# Nanobody mutations against a transposase zinc-ribbon protein

The target is a transposase zinc-ribbon domain-containing protein from Methanocaldococcaceae.

Target sequence: MSVEVYKLFIPKDEECIEVIRRVRWGNGYICPYCGSKDVVLKGKERRKPYIQRYRCNSCKRHFNDLTGTIFAKKRITLGEMFYIAKNLGNSSINQMSKELGRDYRTVHSFAKEIMELSEKDNLLKKLLEKNWR

Starting nanobody, numbered sequentially along the chain: EVQLVESGGGLVQAGESLRLSCAASGSISGDYVMGWYRQPPGKQREGVAAIAPNGEAYYAESVKGRFAISKANAKNTVYLQMNSLRPEDTAVYYCKVLVDGLQYWGQGTQVTVSS

Folding the sequences together gives this model.
């Protein structure tokens, strides 16, 4: 069994969030609700302290690095989600489920979301580009 | 921004050895995982061996005792020594790197083991 080999290649959540921040906020913060650039930092998430929180001064709403993305409010880890996204063209759903130790339906549901949004979502487009292979 | 260059594949007879190498180029400035997957004809791609940043090696059960992974830190290069090759080892072998949350694949090198 090559389970240990696969586990070594699951990215750390802390590294994945840095990738997300670079893509989303590389040209400045933008409120996902109203589009305003008038955004202030409000510390970190308590349960996942690598995730930055924000407040929009224009619409007064709070958000974090994942708000409005496919990665928000998922039960699988951010690293597992990155694994699925980057291996979808190279491995079957069944194979990825075995590699991650996750239920088939869980991996299949997330993979389906990726496929539905891959042409519409700028973050997913960047994650799926060949230079990320 | 990482590029992987694989070499060492070819055609050999059962019982012979091959050494694969994978050189990573580009901006690698932190800890990284490097390793090998393979895709046998008509089958799914499977993990073969990997080496952690601290130098610890991990193997698929099917290759333990026959394959050895090692690295040359100064060259960002990983080697896969494949001994006692069997026809079942026939596959396209792919190098893989994980660094800073990002995964990179090589283009693959064909290994064919005839009986």

Every structure and effect described here is a computed prediction, not a measurement.

## 1. G35R/L102K

In the nanobody, Gly35 of CDR1 grazes target Phe9, and Leu102 of CDR3 packs against target Val19 and Trp132. The double mutant is a far poorer predicted binder and has no reliable pose. Arginine may crowd Phe9, and lysine brings charge to a hydrophobic contact, but their effects cannot be separated.

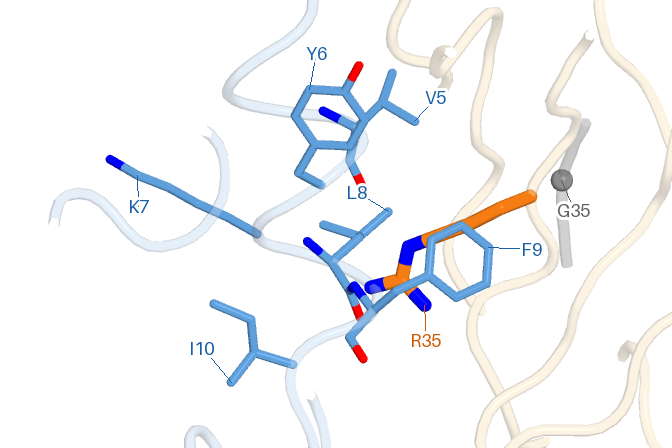
G35R laid onto the earlier pose near target Val5 to Ile10, with the old side chain gray, the new one orange and target residues blue. Only one of the repeated predictions is pictured each time, with dashes for its possible hydrogen bonds; the description keeps to bonds found in a majority of the models.

## 2. V33T

Val33 in CDR1 rests on Leu8 and Phe9 of the target's N-terminal helix. The mutation is predicted to be neutral. Threonine keeps both contacts, probably because it shares valine's branched shape, and binder Ala50 also reaches Leu8. The starting design is kept.

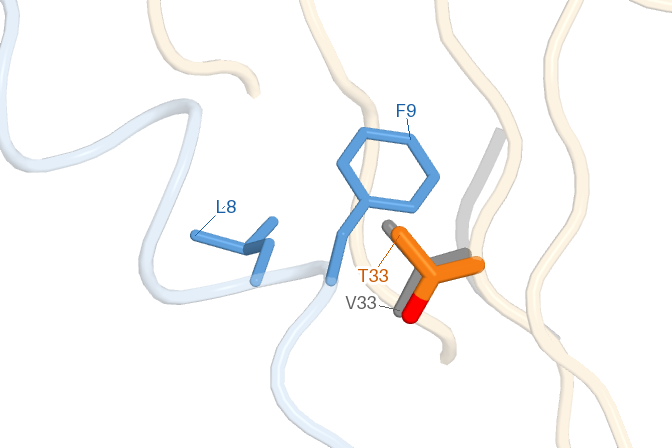
V33T beside target Leu8 and Phe9.

## 3. G35S

Gly35, lightly touching target Phe9, now changes alone. Predicted binding is sharply reduced, and the model cannot place the nanobody with confidence. Serine is a very small addition, which suggests that Phe9 needs the space left by glycine.

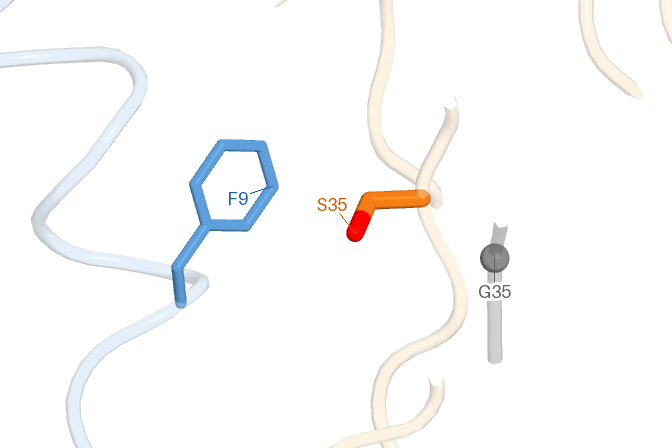
G35S beside target Phe9.

## 4. Y104Q

Tyr104 ends CDR3 and lies against target Trp132. With glutamine here, predicted binding is essentially unchanged. Gln104 only brushes target Lys130 and Asn131, so the aromatic contact appears dispensable. The mutation is not carried forward.

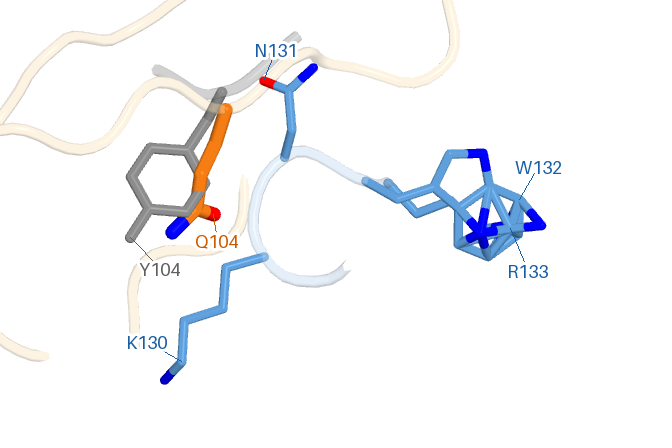
Y104Q near target Lys130, Asn131, Trp132 and Arg133.

## 5. Y104L

Leucine replaces the same tyrosine, the neighbor of target Trp132. This mutation is also predicted to be neutral. Leu104 packs against target Asn131 and Trp132, binder Glu1 meets Asn131, and binder Gln103 hydrogen-bonds to the target's Phe82 backbone. These extra contacts bring no evident advantage, and Tyr104 stays.

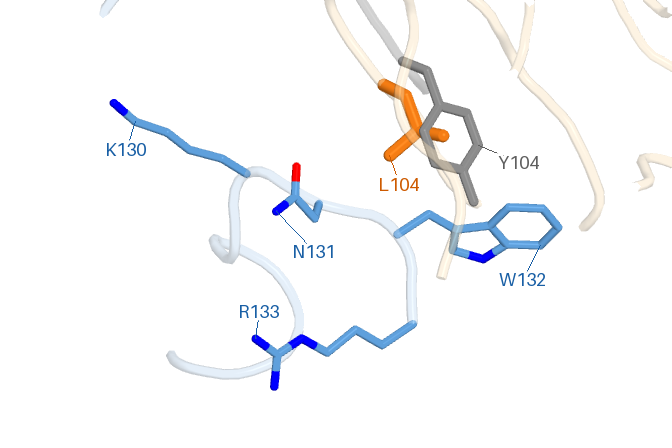
Y104L near target Lys130, Asn131, Trp132 and Arg133.

## 6. K96H

Lys96, at the base of CDR3, packs against target Phe9. The modelled interaction gets much weaker, leaving no dependable pose. Lysine's flexible hydrocarbon stem can lie along an aromatic ring, and the shorter, rigid histidine probably cannot fit the same way.

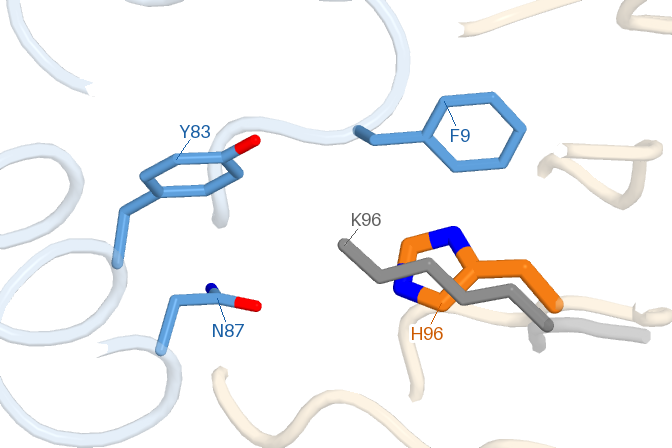
K96H with target Phe9, Tyr83 and Asn87.

## 7. G35N/Q103W

Gly35 borders target Phe9, while Gln103 in CDR3 hydrogen-bonds to target Asn87. Together the mutations are expected to hurt badly, and no convincing complex emerges. Given the serine result, asparagine at 35 could suffice to explain this, leaving the effect of Trp103 unknown.

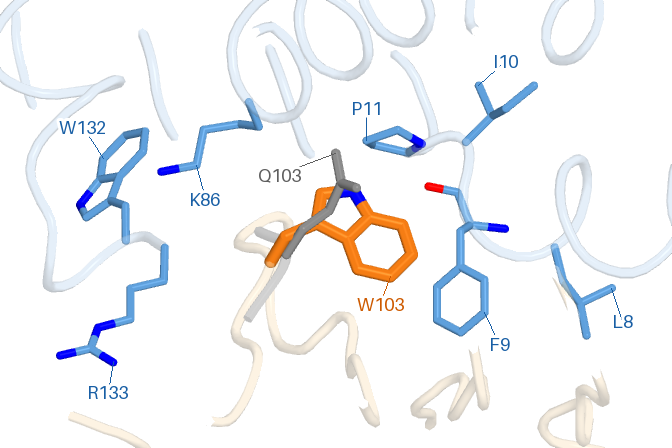
Q103W laid onto the earlier pose near target Phe9, Pro11, Lys86 and Trp132.

## 8. Y32S/Y58E

Tyr32 in CDR1 has no stable target contact, and Tyr58 in CDR2 lies on target Glu4 and Leu8. This mutant is a better predicted binder and becomes the best design so far. Ser32 likewise makes no lasting contact. Glu58 keeps tyrosine's partners and adds target Val5, while binder Ala50 gains Leu8. Closer packing along the helix may outweigh repulsion between Glu58 and Glu4, but neither mutation can be credited alone.

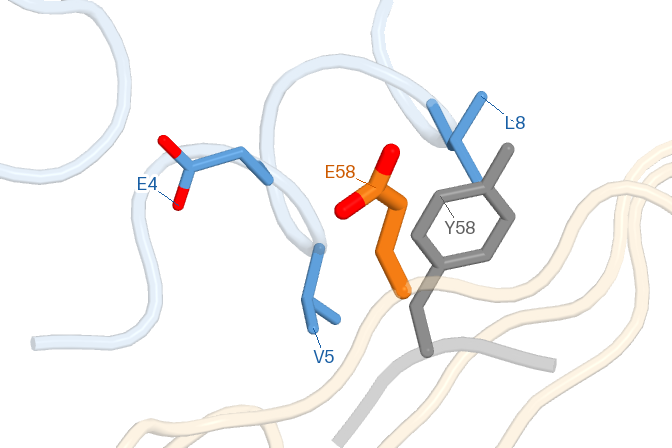
Y58E against target Glu4, Val5 and Leu8.

## 9. D100G

Asp100 in CDR3 makes only glancing contact with target Glu15 and Val19. Predicted binding is improved, and Gly100 joins the best design so far. Glycine touches the same residues just as lightly, so contacts do not explain the gain. Removing a negative charge near Glu15, or freeing the loop's backbone, might account for it.

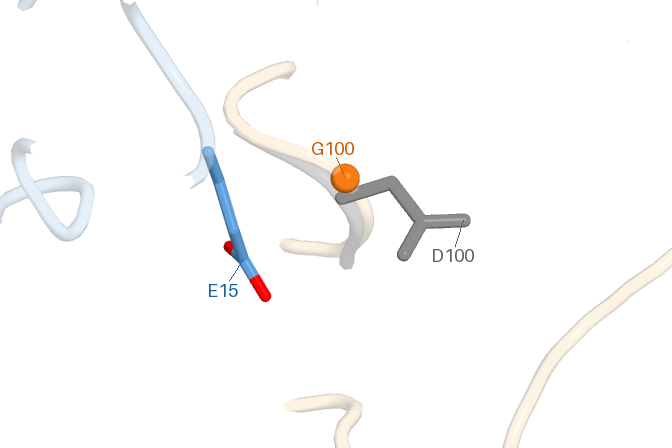
D100G near target Glu15.

## 10. L102V

Leu102 spans target Val19 and Trp132. Shortening it to valine is predicted to be deleterious. Val102 keeps Trp132 but loses Val19, and a new contact between binder Ala60 and target Ser2 does not compensate. Leucine's reach seems to matter, and it is retained.

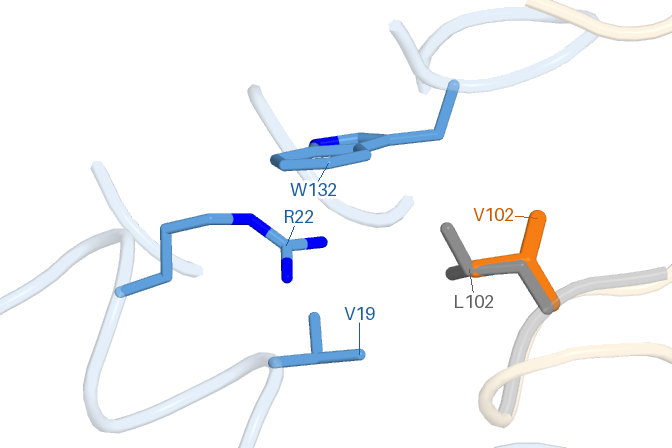
L102V with target Val19, Arg22 and Trp132.

## 11. E58L

Glu58 packs against target Glu4, Val5 and Leu8, despite sharing Glu4's charge. With leucine, the modelled interaction gets weaker. Leu58 keeps Glu4 and Leu8 but misses Val5, while binder Ala52 picks up Leu8. A wholly nonpolar side chain may sit poorly beside charged Glu4. Glu58 stays.

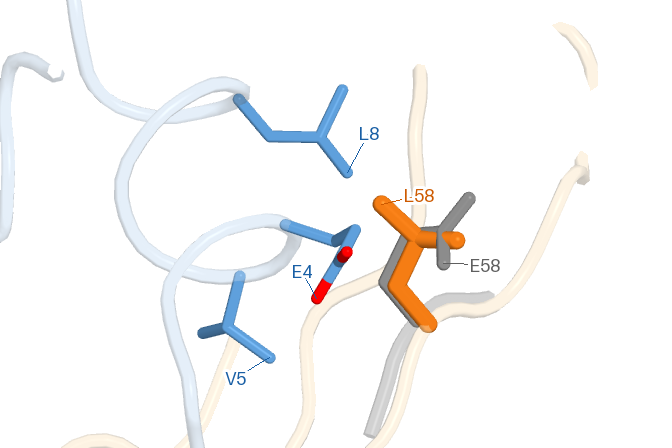
E58L against target Glu4, Val5 and Leu8.

## 12. V97L/Y104L

In CDR3, Val97 skims target Phe9, and Tyr104 now rests on target Asn131. The mutant is a much poorer predicted binder. Leu97 has no consistent target contact, and Leu104 meets Trp132. Hydrogen bonds from the binder's Gly101 backbone to target Glu15 and from Gln103 to target Asn87 disappear, although binder Arg45 and Lys96 form new ones to Asn90 and Asn87, respectively. Y104L was tolerated in the starting design, so suspicion falls on Leu97 displacing the loop, but it is not tested alone.

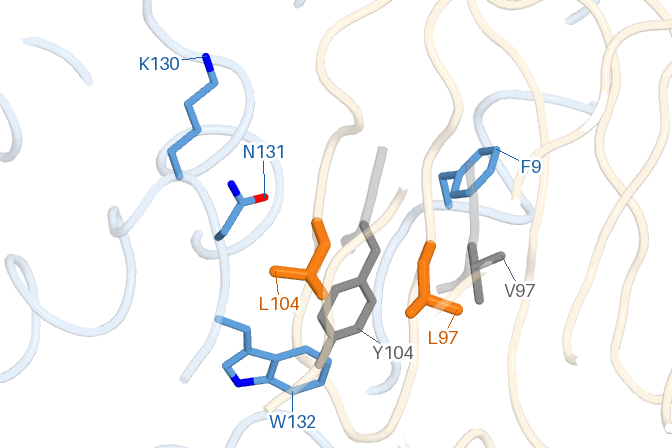
V97L/Y104L with target Phe9, Lys130, Asn131 and Trp132.

## 13. L102T

Threonine replaces Leu102, which bridges target Val19 and Trp132. Predicted binding is reduced. Thr102 loses both partners and only grazes target Lys86. Binder Gly101 loses its bond to Glu15 and Gln103 its packing on Lys86, while binder Arg45 and Glu61 gain backbone hydrogen bonds with target Gln95 and Met1. Like valine, threonine is probably too short, and its hydroxyl is ill suited to a hydrophobic patch.

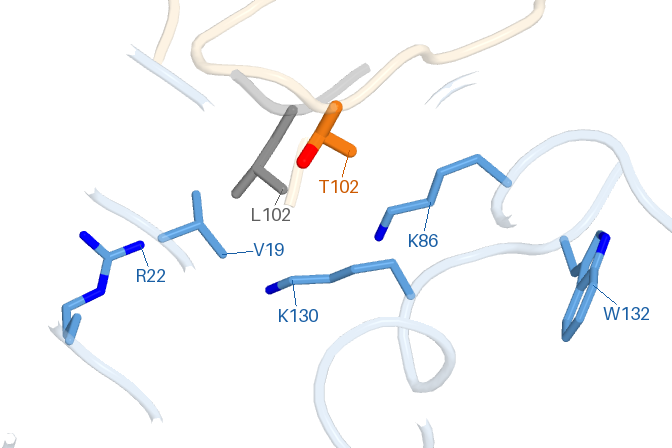
L102T with target Val19, Arg22, Lys86, Lys130 and Trp132.

## 14. G101V

Gly101 in CDR3 hydrogen-bonds through its backbone to target Glu15. The mutation is expected to help, and it enters the best design so far. Val101 packs among target Pro11, Glu15, Cys16, Val19, Phe82 and Trp132, apparently filling a largely hydrophobic pocket that glycine left empty. Binder Arg45 also gains a backbone hydrogen bond with target Gln95. These gains seem to outweigh losing the Glu15 bond and the contacts of binder Leu102 with Val19 and Gln103 with Lys86.

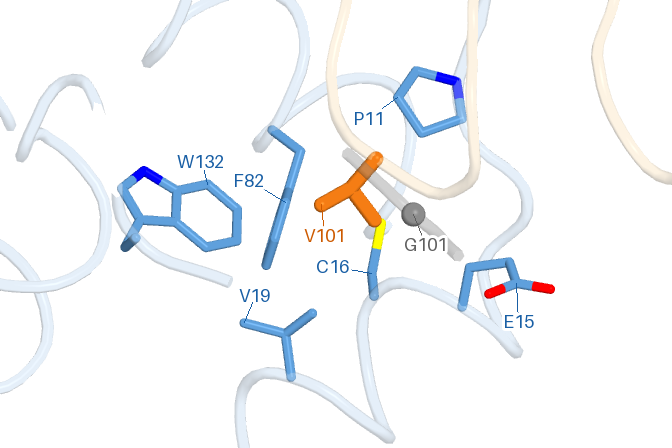
G101V among target Pro11, Glu15, Cys16, Val19, Phe82 and Trp132.

## 15. Y59E

Tyr59 in CDR2 has only faint contact with target Met1 and Val5. Glutamate leaves predicted binding about the same and is not adopted. It merely brushes Val5, suggesting that this side chain contributes little to the interface.

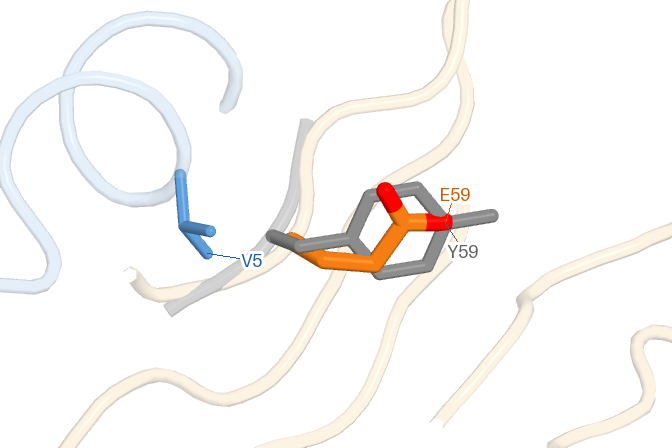
Y59E near target Val5.

## 16. E58Y/V101I

Glu58 lies along target Glu4, Val5 and Leu8, and Val101 occupies the pocket between target Pro11 and Trp132. The pair is predicted to be neutral. Tyr58 touches Glu4 and Leu8, while binder Ala50 takes up Val5. Ile101 keeps Glu15, Cys16, Val19 and Phe82 but loses Pro11 and Trp132. Both residues may be tolerated, though opposing effects could cancel. Neither is kept.

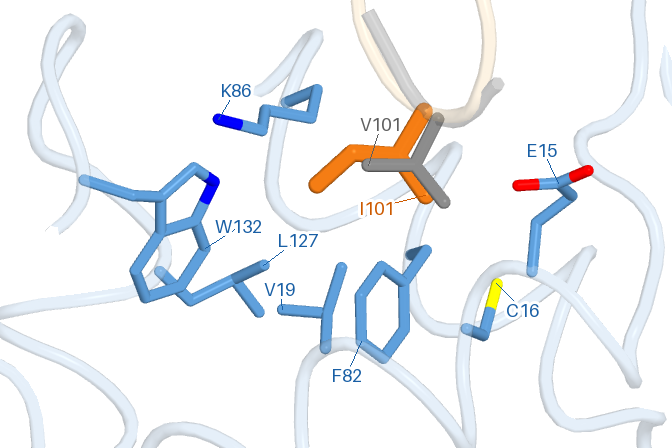
V101I among target Glu15, Cys16, Val19, Phe82 and Trp132.

## 17. E58K

This mutation reverses the charge of Glu58, which contacts target Glu4, Val5 and Leu8. Predicted binding is effectively unchanged, so Glu58 remains. Lys58 forms a salt bridge with Glu4 and packs on Leu8, but loses Val5. Since lysine loses that contact just as leucine did, Val5 alone cannot explain leucine's penalty. A long side chain with a polar tip may matter more than the sign of its charge.

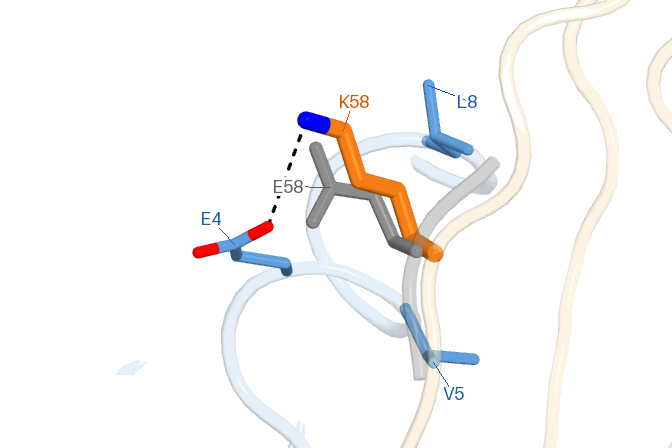
E58K against target Glu4, Val5 and Leu8.

## The best design and what the target favors

The best design overall is mutant 14, carrying Y32S/Y58E/D100G/G101V. It is a far better predicted binder than the start, with a confidently modelled interface.

Final sequence: EVQLVESGGGLVQAGESLRLSCAASGSISGDSVMGWYRQPPGKQREGVAAIAPNGEAEYAESVKGRFAISKANAKNTVYLQMNSLRPEDTAVYYCKVLVGVLQYWGQGTQVTVSS

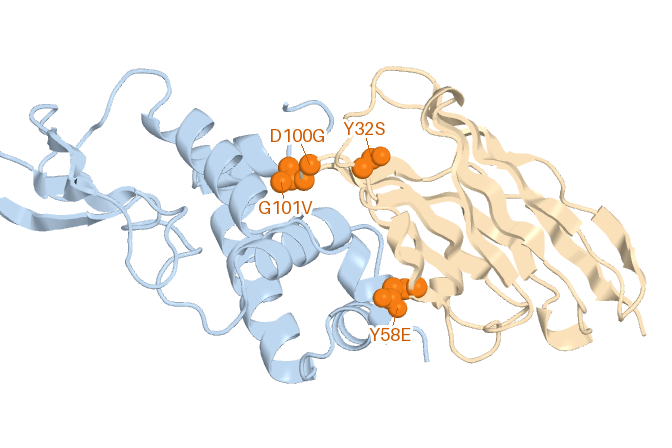
The final complex, with the target pale blue, the binder pale orange and side chains that differ from the start as orange spheres.

The predictions favor a close fit around the target's N-terminal helix, especially Phe9, which is met by binder Val33, Tyr37, Ala50, Lys96 and Leu98. They favor glycine at 35, the flexible lysine at 96 and a small branched residue, valine or threonine, at 33. Even serine at 35 or histidine at 96 is best avoided, and enlarging Val97 is suspect.

At the hydrophobic patch around target Val19, Phe82 and Trp132, the predictions favor a branched nonpolar residue at binder position 101, with valine the best supported. Glycine is preferred to aspartate at 100. Leucine is preferred to the shorter valine or threonine at 102, although that comparison predates Val101.

Polar contacts complete the modelled interface: binder Arg45 engages target Ser91, Gln95 and Glu99, Gln103 bonds to Asn87, and the backbones of Gly47 and Glu61 hold the target's N-terminus. Their individual worth is untested. Binder positions 59 and 104 tolerate the single substitutions tried. At 58, the predictions favor a long, polar-tipped side chain of either charge over leucine, and a salt bridge there brings no net gain.